Biochemist: The target is a Clp R domain-containing protein from Nocardia, with this sequence: MTQPDAALTLTPRTNWVFGYAQAVARERGHDYIGPEHLQLAILDNPDAVPVHVLGSLGGEPREIAETLRSAMRSDAYEPAANRNRIVGAAGDLARRFGHDYIGVEHLQLALLRNRECLAIRELAGAGVCLDEFEAALTEQMRS

The starting design is an 87-residue minibinder: SNLTLEEKEEILIKYLKESKPKLEKILKEKGFKGVKITPEHEIVELDGKLQPFGGFEIEHEDLDAVEDIFDIRVKNDIRIDSPYPNQ

Computed backbone of the complex, before any changes:
């Protein structure tokens, strides 16, 4: 079911993340933007809220991004178009917080809902406690 | 290249202006209705240097449609990234 509520806008930094993700996808011959492309784009944006939060939890964004890039080159990575409704999920989250915009933090929370995708498995494999990451992001949005 | 910040910004603005009607044409051909596309940019700091970065603010009541539009941009190589599109 579509969400006919009032339009939400992506912040300029969220648009940057999608532009970066588009470049990542094109570089790899993919004709879609998926969770792995988005997660790389977020990790490569040092000013993004999720990167600051990840660092505060002892995570190393550069190392995680490199591990994810390597995993995306492996035969175990099975890219697929239309796997997620990430923007819609991020919009639902934004509305729940009373926000009229979609920021990178909403995008990251939406990605975290799918703990089985390669992007999120690589976070966990790097030692990121996903529940703590989600809780810390949620706390940032209340301020 | 040794472009100034202002020259990079001008290139980005021109690129966004040229890309908007291409995207609008494709969306119209695919039957999208009610999409508002607004070019925008800001100055960001990347690797210790100020650079313009731009994109499109895409407004639509259906956020699943917004996500489909991002995929359409990838398929048609309509970029919204840095002033030096990755070619």
């Amino acid at each position: 079911m579509t969400q006919p509520d009032a339009a939400l806008t992506l912040t300029p930094r969220t648009n940057w993340v999608f532009g970066y993700a588009q470049a990542v996808a094109r570089e790899r011959g993919h004709d879609y933007i998926g969770p792995e492309h988005l997660q790389l784009a977020i990790l490569d944006n040092p000013d993004a809220v999720p990167v600051h939060v990840l660092g505060s939890l002892g995570g190393e964004p550069r190392e995680i991004a490199e591990t994810l890039r390597s995993a995306m080159r492996s035969d175990a990575y099975e890219p697929a178009a239309n796997r997620n409704r990430i923007v819609g999920a991020a919009g639902d989250l934004a509305r729940r917080f009373g926000h009229d915009y979609i920021g990178v933090e909403h995008l990251q929370l939406a990605l975290l809902r799918n703990r089985e995708c390669l992007a999120i498995r690589e976070l966990a494999g790097a030692g990121v406690c996903l529940d703590e990451f989600e809780a810390a992001l949620t706390e940032q949005m209340r301020s | 290249s040794n472009l100034t910040l202002e020259e990079k910004e001008e290139i980005l603005i021109k690129y966004l202006k040229e890309s908007k009607p291409k995207l609008e044409k494709i969306l119209k051909e695919k039957g999208f209705k009610g999409v508002k596309i607004t070019p925008e940019h800001e100055i960001v700091e990347l690797d210790g240097k100020l650079q313009p970065f731009g994109g499109f603010e895409i407004e639509h009541e259906d956020l699943d449609a917004v996500e489909d539009i991002f995929d359409i941009r990838v398929k048609n190589d309509i970029r919204i990234d840095s002033p030096y599109p990755n070619q």

Where do they meet?

Structural biologist: The binder's second helix runs from a hydrophobic patch around target V87, past F18 and I33, toward Q22 and R26. Its strands lie near target T9, P12, N15 and W16. All structures and outcomes here are computed predictions about the interface, not measurements.

Biochemist: The first round changes the binder from H to W at position 60 and D to L at position 62. What happens?

Structural biologist: Both are loop residues: H60 grazes target A7, and D62 has no steady partner. The pair is predicted to be harmful, leaving no reliable pose. Neither substitution can be blamed individually.

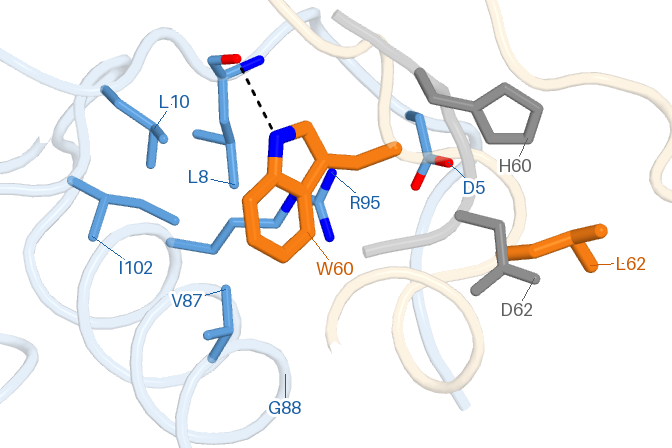
Binder W60 and L62 near target L8, L10 and V87, with old side chains gray, new ones orange and target residues blue. Dashes in these pictures mark polar contacts in a single prediction; only those that persist from model to model count as bonds in the text.

Biochemist: What about D to H at position 62 alone?

Structural biologist: Although the aspartate has no lasting hold on the target, this ranks worse. The binder's placement becomes uncertain, which the contacts don't explain.

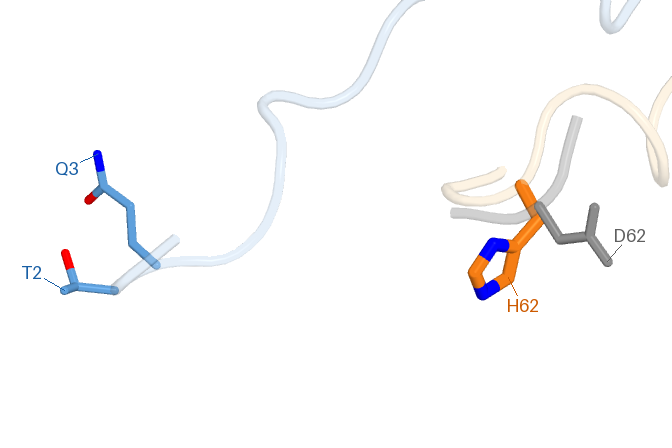
D to H at position 62, near target T2 and Q3.

Biochemist: And E to P at position 57, E to I at position 67 and N to I at position 86?

Structural biologist: Strand residue E57 hydrogen-bonds to target T9, helical E67 bonds to the backbone of target I86 and V87, and loop residue N86 has no regular contact. This is a predicted loss, without a dependable pose. Proline may disturb the strand, and isoleucine cannot replace glutamate's hydrogen bonds.

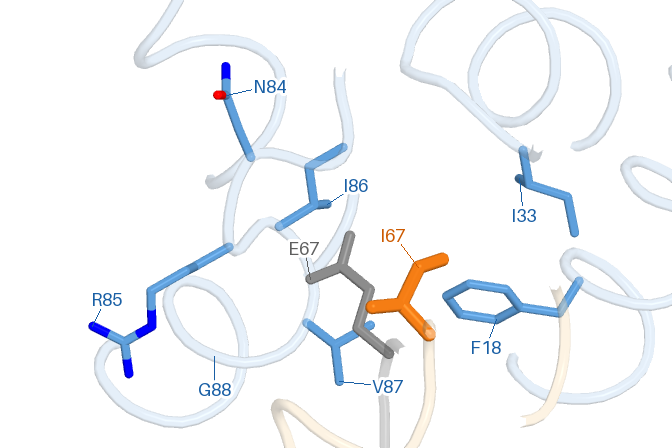
E to I at position 67, near target R85, I86 and V87.

Biochemist: How does E to Y at position 42 fare?

Structural biologist: E42, on the first strand, rests against target P12. Tyrosine ranks far worse, and the binder cannot be placed reliably. The ring may be too bulky there.

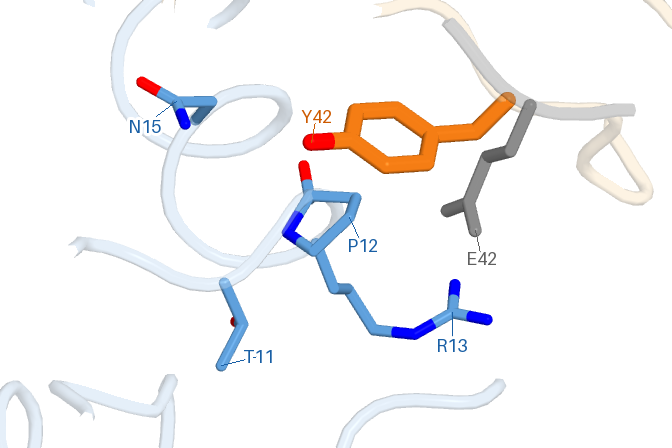
E to Y at position 42, overlaid on the earlier pose near target P12 and R13.

Biochemist: What about D to S at position 64?

Structural biologist: D64, in the second helix, lies against target R85. Serine is predicted to be harmful, and no clear pose emerges. A negative charge probably suits that arginine's neighborhood.

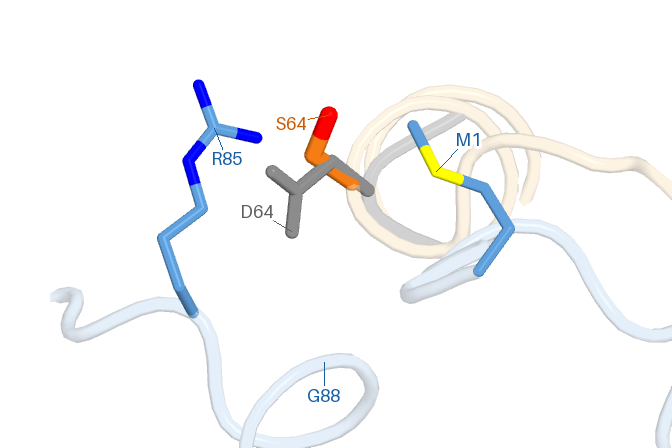
D to S at position 64, near target R85 and G88.

Biochemist: Next come H to V at position 60, D to Y at position 62 and D to E at position 81.

Structural biologist: Of these loop residues, H60 brushes target A7, D62 lacks a partner, and D81 touches target G19. The variant ranks worse, with uncertain docking. Every round replacing D62 so far loses, so it might support the binder's own loop.

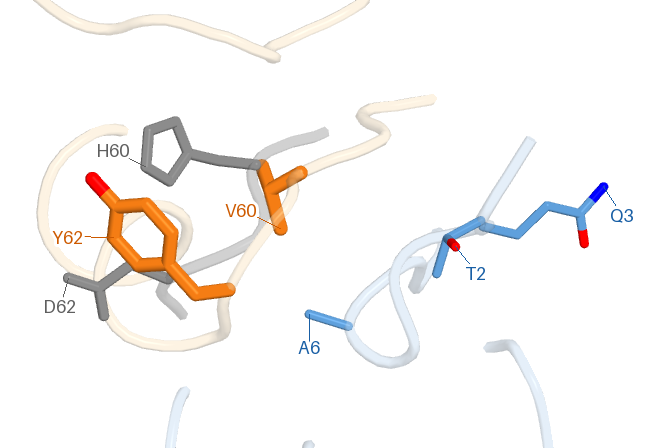
Binder V60 and Y62 near target T2, Q3 and A6.

Biochemist: And I to N at position 78?

Structural biologist: This loop residue hydrogen-bonds through its backbone to target Q22. The substitution is predicted to be harmless, but isn't kept. N78 only skims target R26, while binder F70 and V74 lose their packing on target V87 and R26, respectively. The isoleucine seems dispensable.

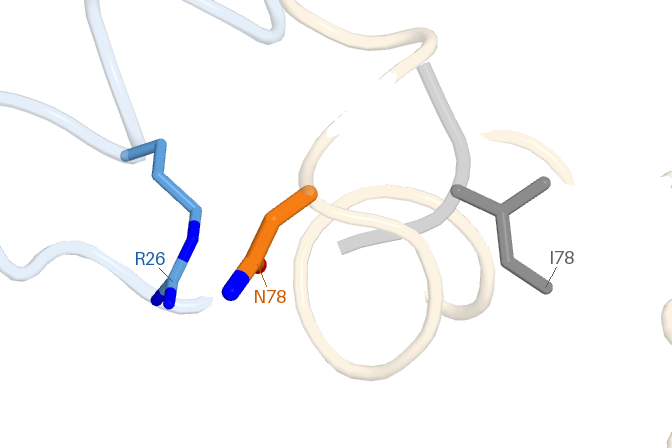
I to N at position 78 near target R26, with the old binder overlaid on the new pose.

Biochemist: What of F to I at position 53 with V to L at position 66?

Structural biologist: Strand residue F53 leans on target W16, and helical V66 on target V87. The ranking hardly moves, so the start remains the running best. I53 still meets W16, while L66 only grazes its target neighbors. New contacts, including a salt bridge from binder E42 to target R13, may offset packing lost along the helix.

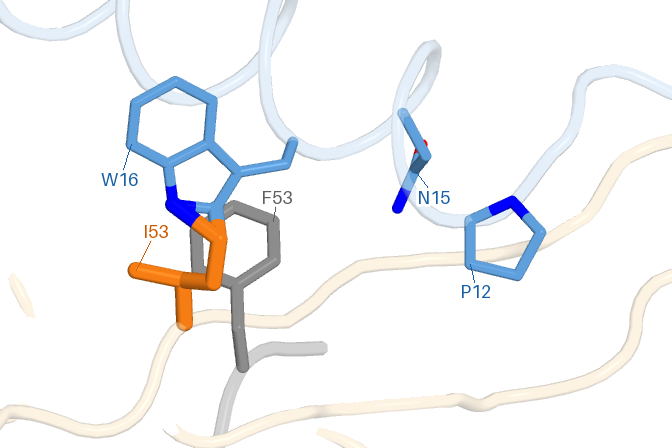
F to I at position 53, near target P12, N15 and W16.

Biochemist: And E to L at position 61?

Structural biologist: E61 sits in a loop, just reaching target D5. Leucine is a predicted loss and gives no trustworthy pose. So faint a contact offers little explanation.

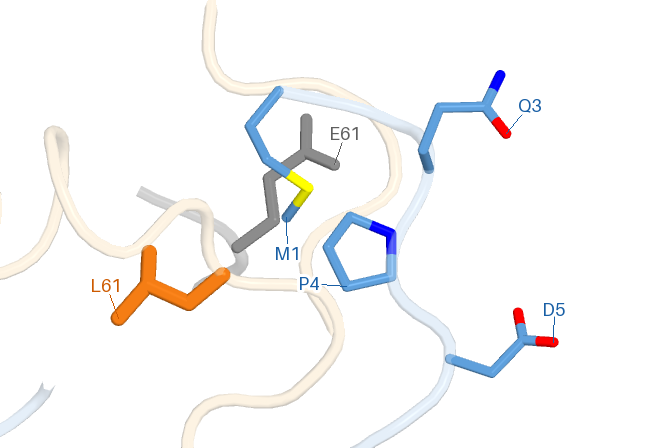
E to L at position 61, near target P4 and D5.

Biochemist: How about E to Q at position 59, E to W at position 67 and K to D at position 75?

Structural biologist: Strand residue E59 touches target T9, E67 holds the target backbone at I86 and V87, and helical K75 meets target D31. The predicted loss is large, with no settled pose. Tryptophan probably forfeits those backbone bonds, and D75 may repel target D31, but neither effect is isolated.

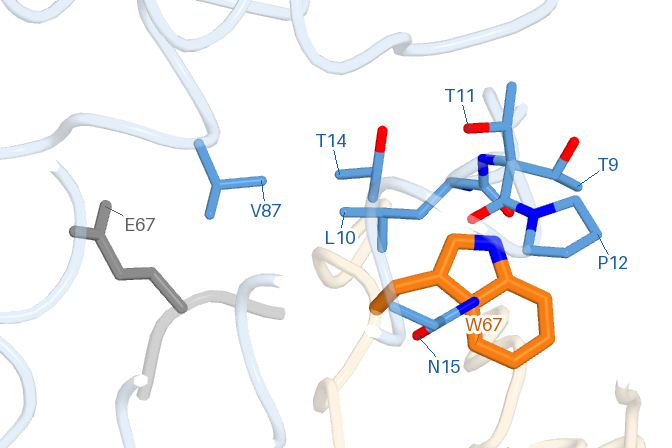
E to W at position 67, overlaid on the earlier pose, with target L10, N15 and V87.

Biochemist: Then F to S at position 56 with R to Q at position 79?

Structural biologist: F56, on the second strand, makes a backbone hydrogen bond to target N15, and loop residue R79 brushes target Q22. Together the substitutions rank worse and leave the placement unclear. Either could be responsible.

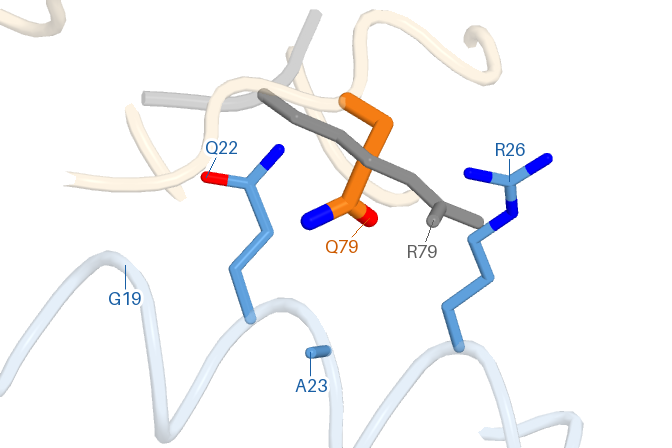
R to Q at position 79, near target Q22 and R26.

Biochemist: What about L to F at position 63, K to R at position 75 and D to L at position 77?

Structural biologist: Helical L63 nestles among target V87, G88, G91 and I102. K75 meets target D31, and loop residue D77 forms a salt bridge with target R26. This ranks far worse, with no convincing pose. Phenylalanine may crowd the shallow surface over those glycines, and leucine cannot keep the salt bridge.

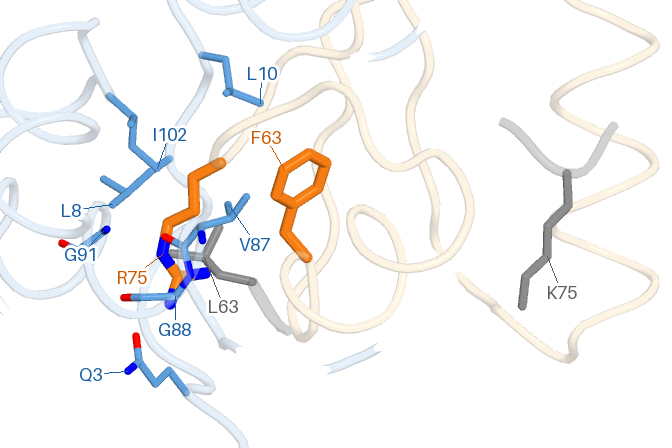
Binder F63 and R75, overlaid on the earlier pose, with target V87, G88, G91 and I102.

Biochemist: And F to S at position 56 by itself?

Structural biologist: F56 bonds to target N15 through its backbone, yet serine is predicted to be harmful. The pose is again unreliable. A small polar side chain may support the strand less well than a hydrophobic one.

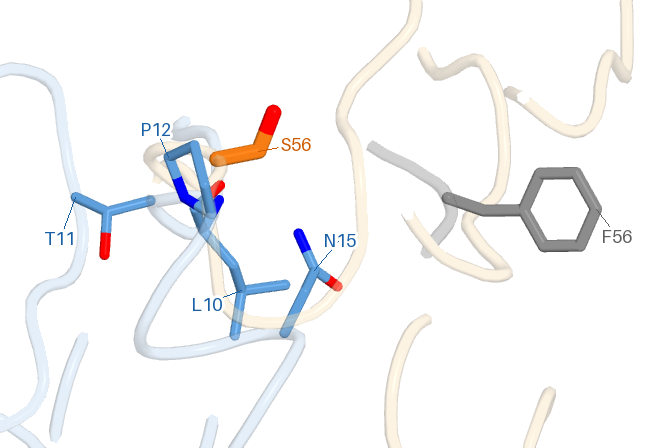
F to S at position 56, overlaid on the earlier pose near target P12 and N15.

Biochemist: Next are F to L at position 56, D to N at position 71 and R to P at position 79.

Structural biologist: F56 bonds to target N15 and R79 grazes target Q22, while helical D71 touches target Y32 and bonds to the backbone of I33. The combination is predicted to be helpful and becomes the running best. The pose shifts: N71 keeps the aspartate's contacts, P79 still grazes Q22, and L56 has no steady partner. Packing on target T9, P12 and G91 disappears too, so those contacts seem expendable. The source of the gain is unclear.

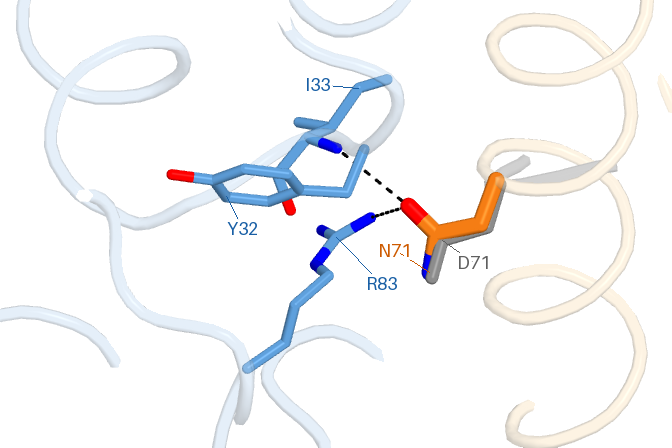
D to N at position 71, near target Y32, I33 and R83.

Biochemist: On that design, what do D to A at position 68 and I to V at position 78 do?

Structural biologist: Helical D68 forms a salt bridge with target R85, and the I78 backbone bonds to target Q22. The pair is predicted to be harmless and isn't carried forward. V78 keeps the bond. A68 loses the bridge, but binder D64 picks up R85, which may compensate.

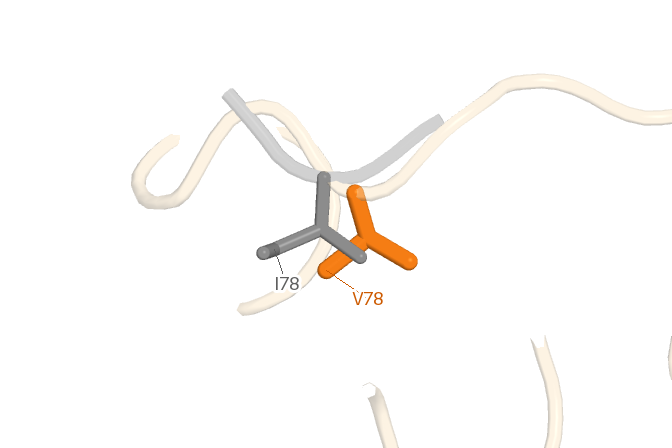
I to V at position 78, with no target residue close enough to draw.

Biochemist: And D to E at position 77 with D to L at position 81?

Structural biologist: D77 pairs with the charge of target R26, while D81 now lacks a steady contact. This is a predicted gain, and both substitutions are kept. E77 lies against R26, L81 reaches target W16, and binder I80 adds packing on target F18 and a backbone bond to Q22. Covering tryptophan with leucine plausibly helps, though its share isn't isolated.

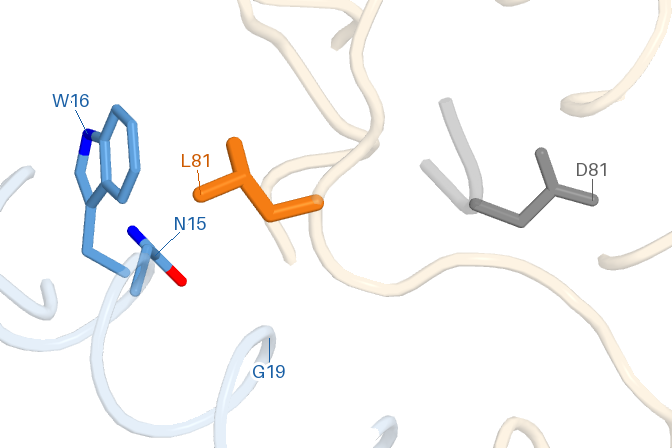
D to L at position 81 near target W16 and G19, with the old binder overlaid on the new pose.

Biochemist: What about R to M at position 73?

Structural biologist: R73, in the second helix, hydrogen-bonds through its backbone to target Q22. Methionine ranks far better and joins the running best. It only brushes Q22, so contacts don't explain the gain. Removing a positive charge near target R26, or improving the binder's internal packing, might contribute.

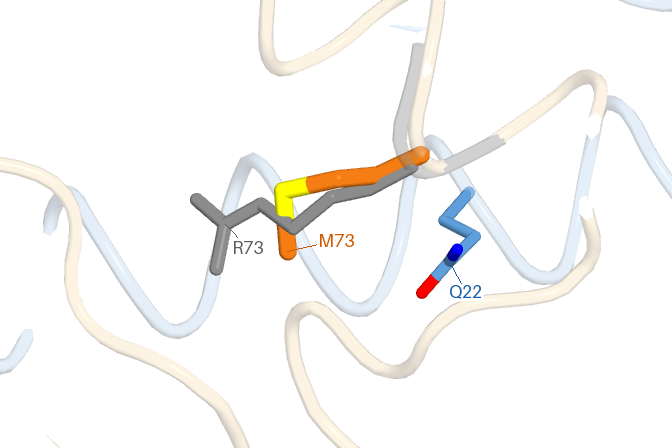
R to M at position 73, near target Q22.

Biochemist: And V to H at position 74 with K to N at position 75?

Structural biologist: V74 sits among target Q22, D31, Y32 and I33, and K75 lies against D31. The pair ranks worse. That is despite H74 also reaching target A25 and R26 and bonding to the H30 backbone, and N75 bonding to the target's D31 backbone. Burying a polar ring, or losing lysine's charge, may cost more than those bonds return.

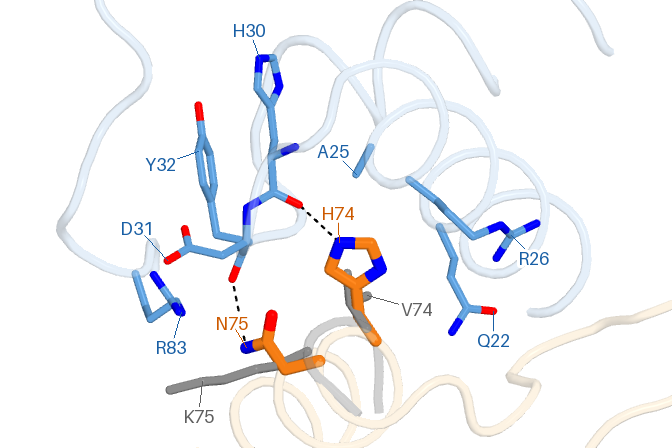
Binder H74 and N75 near target Q22, H30, D31 and Y32.

Biochemist: How about E to F at position 67, D to W at position 68 and I to N at position 80?

Structural biologist: E67 bonds to the target backbone from R85 to V87, D68 bridges to target R83 and R85, and loop residue I80 covers target F18, G19 and Q22. The predicted loss is large. In a shifted pose, F67 lies against target F18, I33, L38 and V87, W68 rests on target R83, and N80 keeps only its backbone bond to Q22. Binder L81 also leaves target W16. The new packing probably cannot repay the lost polar anchors and loop contacts.

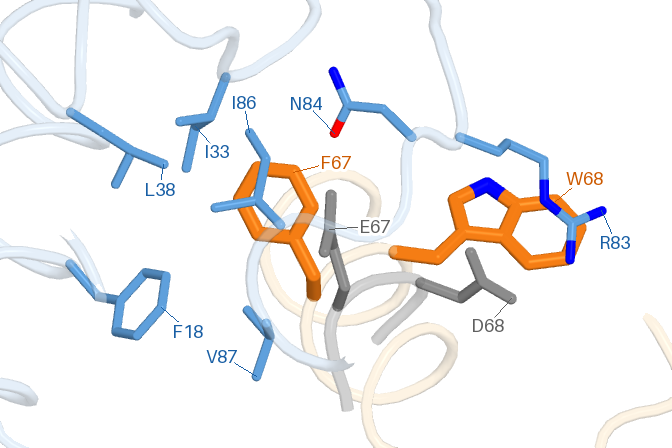
Binder F67 and W68 near target F18, I33, R83 and V87.

Biochemist: Which design ranks best overall?

Structural biologist: The one carrying L56, N71, M73, E77, P79 and L81. It ranks far better than the start, with a confidently predicted interface: SNLTLEEKEEILIKYLKESKPKLEKILKEKGFKGVKITPEHEIVELDGKLQPFGGLEIEHEDLDAVEDIFNIMVKNEIPILSPYPNQ

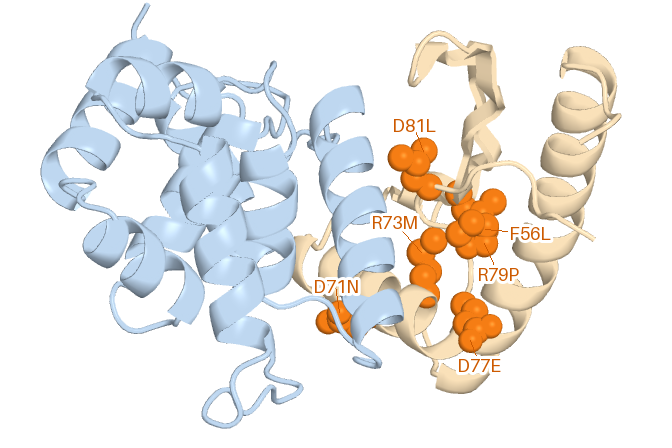
The whole final complex, with the target pale blue, the binder pale orange and side chains that differ from the start as orange spheres.

Biochemist: So what does this target want from a binder?

Structural biologist: The predictions favor a helix combining hydrophobic packing with polar groups that meet exposed target backbone. Binder L63 covers target V87 and I102, F70 covers target L10 and F18, and compact V74 fits beside target Y32 and I33. Binder E67 bonds to the target backbone from R85 to V87, and N71 to that of I33.

They also favor acidic side chains facing the target's arginines: binder D64 and D68 near R85, with D68 also reaching R83, and E77, which forms a salt bridge with R26 in the final model. Hydrophobic binder residues 53, 80 and 81 cover target W16, F18 and G19. Methionine over arginine at position 73 is the clearest single gain, despite little contact.

The predictions disfavor tyrosine at binder position 42, serine at 56 or 64, leucine at 61 and histidine at 62. On the weaker evidence of combined substitutions, they also argue against a hydrophobic residue at 67 or extra bulk at 63 and 74, even where the larger side chain touches more of the target.